# Binder replacements along the helical face of a DNA packaging protein

The binder covers a mostly helical surface of a DNA packaging protein from Alphaproteobacteria, possibly a single domain of it. Aromatic and small nonpolar side chains fill much of this surface, with charged residues around its edge. The binder is a 64-residue miniprotein that makes most of its contacts through its third helix and the loop leading into it.

Target: MWYPVSDEVTAEAVAPEIVADYLGVNEDELTSEIGFLVSAARAHVEAYCNRSFAAHLMTWGCDSFADFARVPAAPLLSITEIAFVDPAGEAQVLDQGVFAIRADGLDPKIVLNHGAVWPHIQQGSRISITGTFGDATPDDVKHAILLLVGNADWDRENEARPAWTVVDGLLSNHRRGAW

Starting design: SDELFARVLRRAGLRASDVSDELLASFAEAVREGGGLSFLRFRSEEDAELFYELAAAYSRERRR

In silico complex, binder last:
């Protein structure tokens, strides 16, 4: 069983210069409010697709190494650290030589290297993984984010509603677990 | 403030009962930090949609 611990976005899915160009402004005219909108639009798109597009540094907890057969977020690019509590109650860090990522696109697994074994952990303790998640954002997804930002930035008196069907169409082929 | 937040909800076409206390707290914290979200995953796709709608309404309210 997996438990979310932390999630830090280290780079947005759409670069600030692209946002500025779309809005017809200079990059130094991008307010913190526009940055907030970009983050909100990206969070929506990531929830809709059930995957990361922005660069994320995440920490996840789980109950056993058996949970590594299905990592709860995707794509998984790298593992910074795997931490556990040994049977003596001491905090330990798993050596990088023990495991590898089987990065199978949107179905990542953490597997043993040849000849390695998982260590014993203290009963009832959690394993912690810290890693980087997210891949290059497809142009369709970037466009969906920009449409959402533009809609939110629009003056109420001149409001042009986004075609939500257009946003959904741009995202449909990128959904994790979609057929 | 409470008055700003009430205007944001009204502009989004939302009642206070449409948004959980937890989501409202996350939104208020994000506003205080001036954007740039560092957060845990949303509990649901619906919460992510509501958060976007609040952000959009807030943006429009700030322009007035």
């Amino acid at each position: 069983m997996w438990y979310p611990v932390s999630d830090e976005v280290t780079a947005e899915a759409v670069a600030p210069e692209i946002v500025a160009d779309y809005l017809g402004v200079n990059e130094d005219e991008l307010t913190s409010e526009i940055g907030f909108l970009v983050s909100a639009a990206r969070a929506h798109v990531e929830a809709y697709c059930n995957r990361s597009f922005a660069a994320h540094l995440m920490t996840w907890g789980c109950d056993s190494f058996a949970d590594f057969a299905r990592v709860p977020a995707a794509p998984l690019l790298s593992i910074t650290e795997i931490a556990f509590v040994d049977p003596a109650g001491e905090a330990q860090v798993l050596d990088q030589g023990v495991f590898a990522i089987r990065a199978d696109g949107l179905d990542p697994k953490i597997v043993l290297n040849h000849g390695a074994v998982w260590p014993h952990i203290q009963q009832g303790s959690r394993i912690s993984i810290t890693g980087t998640f997210g891949d290059a954002t497809p142009d369709d997804v970037k466009h969906a984010i920009l449409l959402l930002v533009g809609n939110a930035d629009w003056d109420r008196e001149n409001e042009a509603r986004p075609a939500w069907t257009v946003v959904d169409g741009l995202l449909s082929n990128h959904r994790r677990g979609a057929w | 403030s409470d008055e700003l937040f009430a205007r944001v909800l009204r502009r989004a076409g939302l009642r206070a009962s449409d948004v959980s206390d937890e989501l409202l707290a996350s939104f208020a914290e994000a506003v205080r930090e001036g954007g740039g979200l560092s957060f845990l995953r949303f509990r649901s796709e619906e919460d992510a949609e509501l958060f976007y709608e609040l952000a959009a309404a807030y943006s429009r309210e700030r322009r007035r």

All structures and binding effects here come from computer modelling, and none has been measured. Each candidate is made from the best design so far and compared with it.

## The charged rim and the binder's loop

The first candidate is R11D + G34R. Binder R11, in the first helix, sits near the like charge of target R156, while loop residue G34 grazes target S32. Predicted binding is about the same, and the starting design stays. Neither new side chain holds a steady contact. Any relief of repulsion may be offset elsewhere, as binder Y52 and R60 lose their hydrogen bonds to target N151.

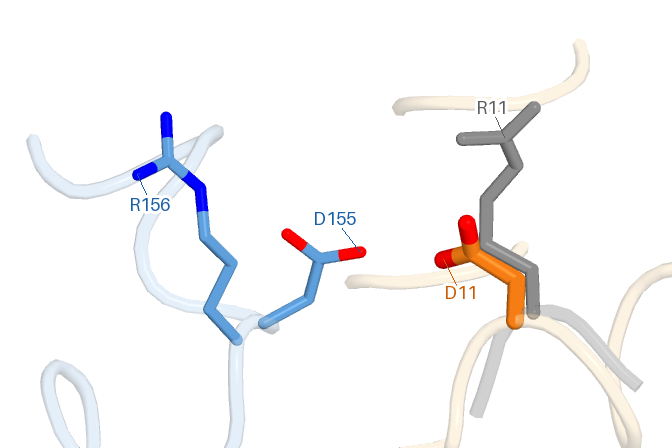
R11D beside target D155 and R156, with the old side chain in gray, the new one in orange and target residues in blue. The close-ups each come from a single predicted structure, whose polar contacts are dashed; the discussion ignores those that don't recur across predictions.

Next comes L40Q + R60Q. In the binder's loop, L40 only brushes target D7; in the third helix, R60 hydrogen-bonds to the backbone of target N151. Predicted affinity hardly moves, so neither is kept. Q40 remains marginal, and Q60 packs on target A152 and bonds to its backbone. Glutamine, also a hydrogen-bond donor, apparently trades one backbone partner for another.

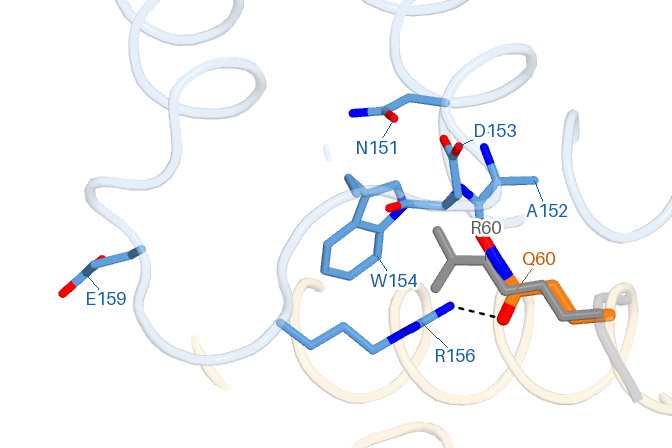
R60Q with target N151, A152, D153, W154, R156 and E159.

R11E + F39Y + R63Y changes the binder's arginine near target R156, a loop phenylalanine skimming target D7, and R63, which forms a salt bridge and backbone hydrogen bond with target D153. The combination is predicted to weaken binding and is dropped. The model cannot place it confidently. Tyrosine cannot keep the salt bridge, but that loss is not separable from the other changes.

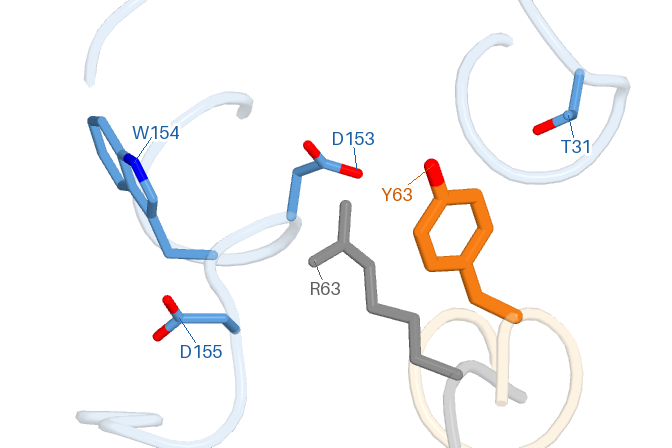
R63Y near target T31, D153, W154 and D155.

In F39H + E49V, binder F39 again starts at the fringe of target D7, and E49, in the third helix, rests on target H44. The predicted effect is neutral, leaving the starting design in place. H39 stays peripheral, while V49 packs on target W164. Exchanging one ring contact for another seems to be an even trade.

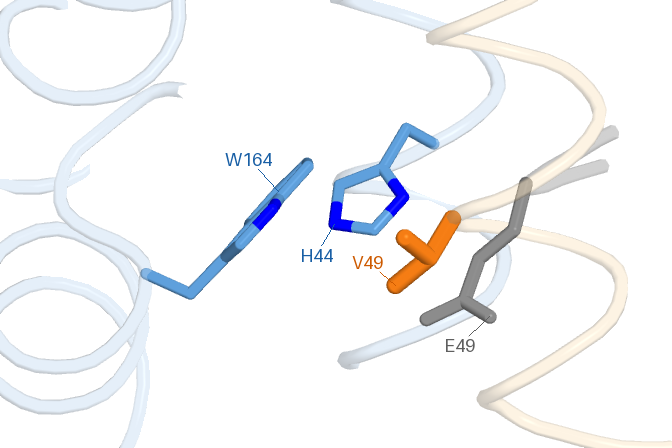
E49V with target H44 and W164.

## Around target F36 and H44

F27P + G36K + A55W surrounds target F36. Binder F27, from the second helix, and A55, from the third, both lie against this ring; G36 lightly touches it and target S39. Predicted affinity falls sharply, and the candidate is discarded. No reliable pose emerges. Proline could disrupt the second helix, and tryptophan may be too bulky for the space alanine occupies.

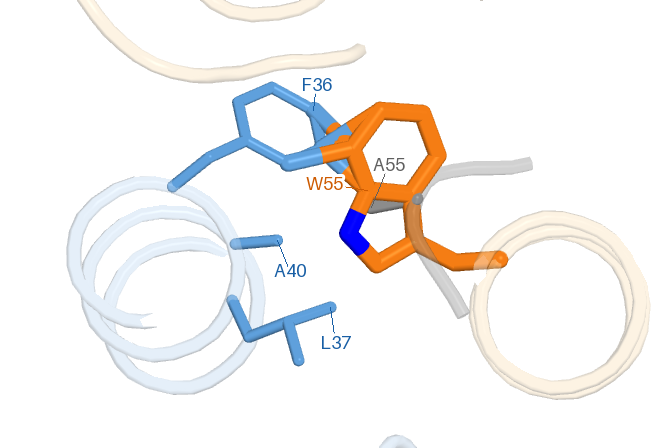
A55W among target F36, L37 and A40.

R11P + A55G replaces the binder's arginine near target R156 and its alanine against target F36. This is a much poorer predicted binder and is not kept. Its position on the target is uncertain. Both proline and glycine tend to destabilize helices, and glycine also removes the methyl group that met the ring, so either replacement could be responsible.

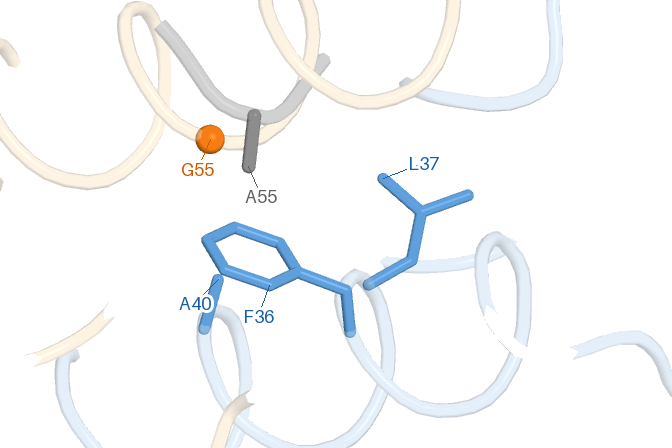
A55G with target F36, L37 and A40.

R11L + F27E + E49V involves binder residues that lie beside target R156, F36 and H44, respectively. The predicted effect is strongly negative, so the starting design remains. There is no trustworthy pose to inspect. Since E49V was tolerated earlier, suspicion falls on the other replacements, particularly F27E, which puts a charge where aromatic rings met.

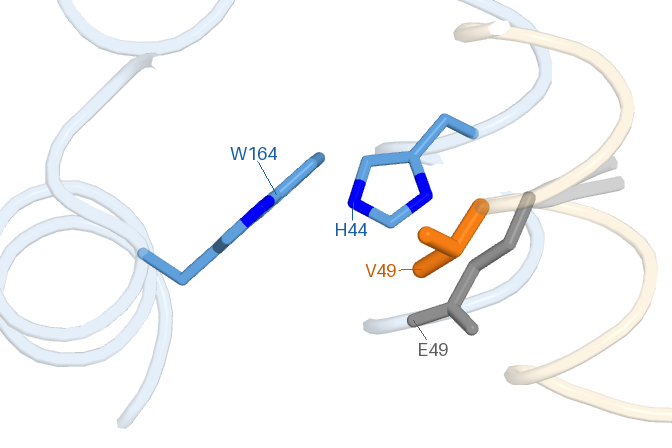
E49V beside target H44 and W164.

G36S + A48S adds hydroxyl groups at small binder positions. G36 grazes target F36 and S39, and A48, in the third helix, scarcely reaches target H44 and A47. The pair is predicted to strengthen binding greatly and becomes the best design so far. S48 packs on target H44 and hydrogen-bonds to it. S36 makes little contact itself, but neighboring binder S38 and F39 settle onto target D7, P4 and V5. The new bond and a repositioned loop may both contribute.

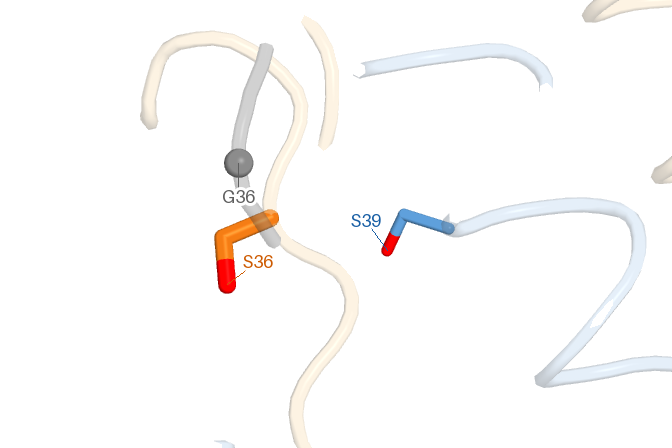
G36S next to target S39.

## Along the binder's third helix

With both serines carried forward, the candidate is E49R + R63F. Binder E49 now packs on target W164, close to the like charge of target D168, and R63 bonds to the backbone of target A152. Predicted affinity is essentially unchanged, and the pair is set aside. R49 forms a salt bridge with target D168 and lies against H44 and W164, while F63 meets target E33. Losses may cancel the better charge match: binder F27 and A30 leave target F36, and phenylalanine cannot make the backbone bond.

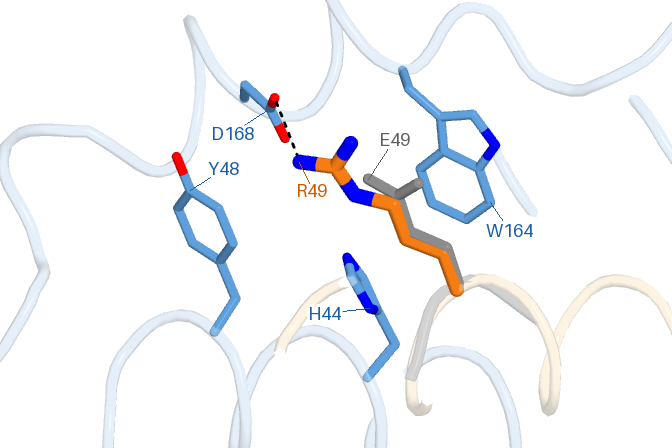
E49R among target H44, Y48, W164 and D168.

F27Y + E45Q alters binder F27, against target F36, and E45, which rests on target Y48 near the negative D168. Binding is predicted to stay level, so neither replacement is adopted. Q45 keeps the Y48 contact and hydrogen-bonds to D168, but Y27 has no steady partner. Removing the repulsion may help about as much as the lost packing costs.

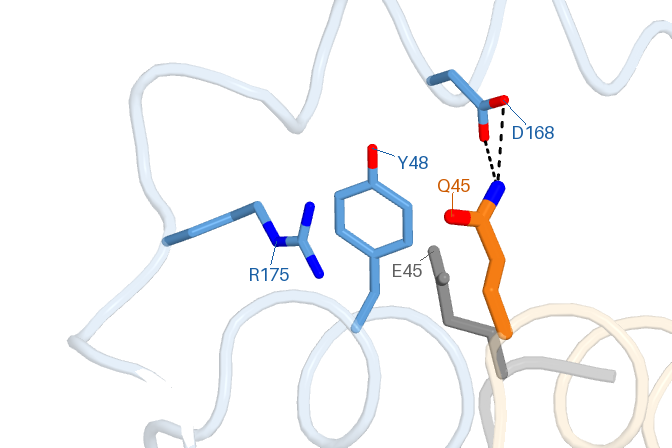
E45Q with target Y48, D168 and R175.

G35T + S48Q + S59R enlarges binder G35, just touching target F36 and S39; S48, bonded to target H44; and S59, packed on target L37. Predicted affinity drops steeply, and the candidate is rejected. The model finds no convincing placement. Crowding is plausible, since glutamine may overreach the serine's partner and arginine brings bulk and charge to a nonpolar contact.

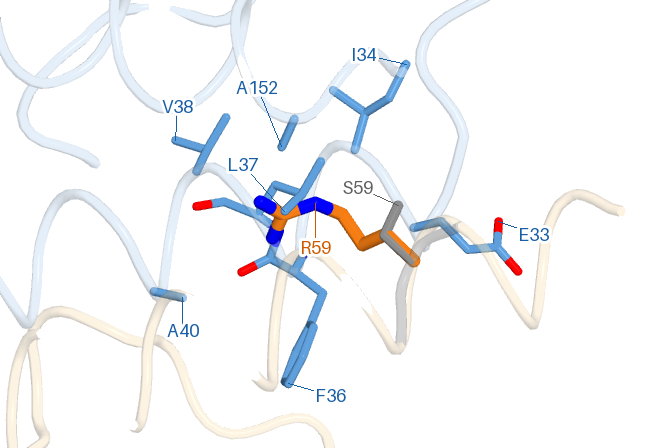
S59R laid onto the earlier design's pose, near target E33, I34, F36, L37, V38, A40 and A152.

Next is F27I + L40Y + R60Y. Binder F27 lies on target F36, L40 barely reaches target A43, and R60 now packs on target W154 and E159. The predicted effect is large and negative, and none is retained. I27 has no lasting contact, Y40 meets target P4 and D7, and Y60 moves to target R156. Binder F39 also loses its backbone bond to target D7 and its packing on W60, so a disturbed loop may be part of the cost.

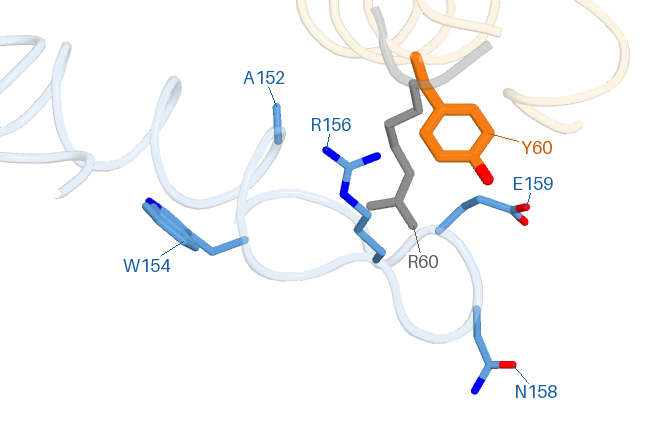
R60Y with target A152, W154, R156, N158 and E159.

E53P + R60V pairs the same binder arginine with E53, which packs on target R161, P162 and W164, forming a salt bridge with R161 and a hydrogen bond with W164. These replacements are predicted to weaken binding severely and are dropped. P53 holds no steady contact, and V60 touches target R156. The binder shifts, breaking the bond from its S48 to target H44. Proline in mid-helix probably distorts the backbone as well as removing glutamate's interactions.

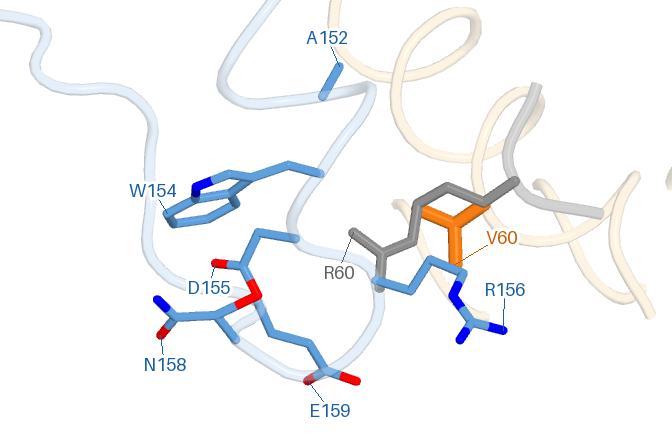
R60V near target A152, W154, D155, R156, N158 and E159.

## Where the loop and third helix meet the target

S38Y + R41W + E53F introduces aromatic side chains. Binder S38 bonds to the backbone of target D7, R41 rests on target W60, and E53 engages target R161, P162 and W164. The result is a far poorer predicted binder, also discarded. Y38 only skims D7, W41 packs on target P4 and W60, and F53 keeps W164 alone. The added rings apparently cannot make up for the lost polar bonds.

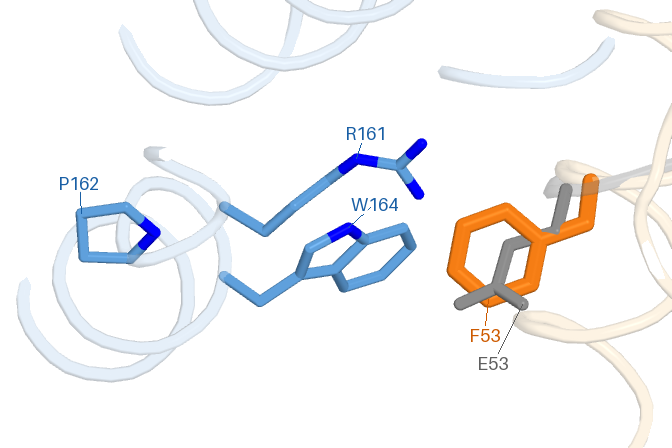
E53F with target R161, P162 and W164.

In L37V + E49R, binder L37 packs on target A43 while its backbone bonds to target S39 and R42; E49 sits on target W164 near D168. Predicted affinity rises markedly, making this the best design so far. V37 keeps the backbone bonds and nestles against target F36, S39, A40 and A43. R49 again bridges to target D168 and packs on H44 and W164. Compact valine seems to suit this alanine-lined surface. Because E49R brought no net gain alongside R63F, the benefit may come from valine or depend on the pairing.

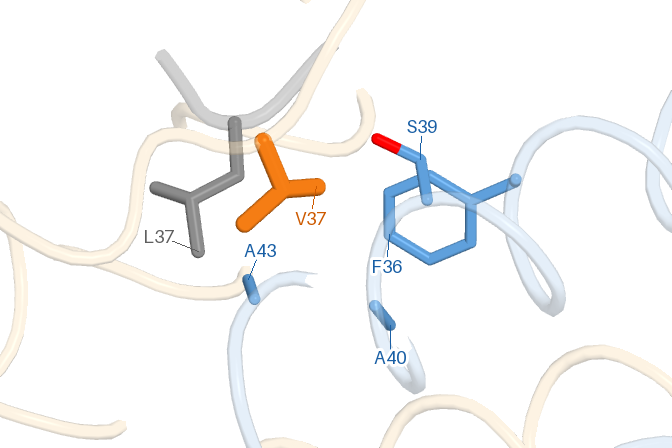
L37V among target F36, S39, A40 and A43.

From that design comes R49M + F51Y. Binder R49 holds the salt bridge to target D168, and F51, in the third helix, covers target F36 and A40. The predicted effect is negative, so R49 and F51 stay. M49 still packs on target H44 and W164 but cannot pair with the acid. Y51 keeps the old contacts, while binder V37 loses its hold on target F36 and its backbone bond to S39. The missing charge, the added hydroxyl or both could explain the decline.

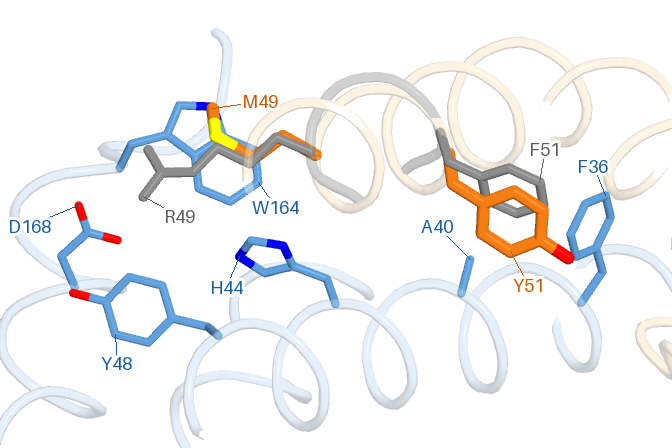
R49M + F51Y with target F36, A40, H44, Y48, W164 and D168.

F39P + E45V + R62Q spans the loop and both ends of the third helix. Binder F39 now packs on target A43, E46, A47, H56 and M58; E45 rests on target Y48 and forms a salt bridge with R175; R62 has no steady partner. This candidate is a better predicted binder and is kept. P39 retains the old contacts except M58, V45 stays on Y48 without the salt bridge, and Q62 reaches target E33. Proline may stiffen the loop in a useful shape, though the contacts alone do not explain the gain.

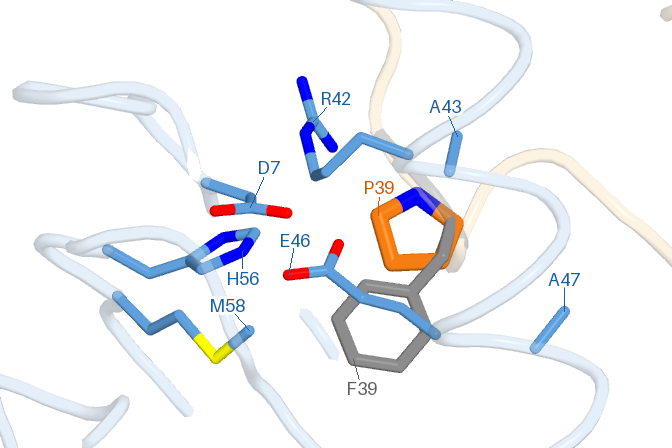
F39P with target D7, R42, A43, E46, A47, H56 and M58.

## What this surface favors

The best design overall carries G36S + L37V + F39P + E45V + A48S + E49R + R62Q. It is a much better predicted binder than the starting design, with a confidently modelled interface.

Final design: SDELFARVLRRAGLRASDVSDELLASFAEAVREGGSVSPLRFRSVEDSRLFYELAAAYSREQRR

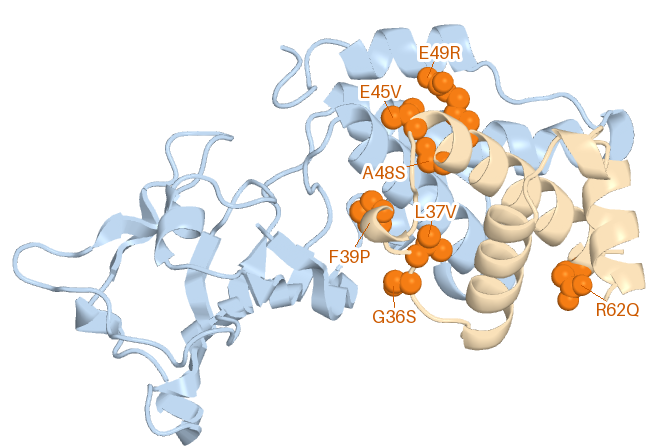
The final complex, with the target in pale blue, the binder in pale orange and side chains that differ from the start as orange spheres.

The predictions favor nonpolar cover for target F36 and A40, supplied by binder F27, A30, V31, V37, F51 and A55. Binder Y52, never replaced, packs between target L37, A41, L148, P162 and W164 and hydrogen-bonds to the target backbone. In the loop, they favor compact residues: S36 against target V9, V37 with its backbone bonded to target S39 and R42, S38 at target D7, and P39 over target A43 and A47.

Along the third helix, the favored pattern is a small hydroxyl at binder 48 for target H44, a long positive side chain at 49 for target D168 and W164, and an acid at 53 for target R161. Valine suffices at 45, and polar side chains at 60 and 63 can bond to the backbone of target A152.

The predictions argue against proline within helices, a charge at binder 27, glycine or tryptophan at 55, and bulky replacements for the serines at 38, 48 and 59. All these preferences come from combined replacements, so each position's individual share remains uncertain.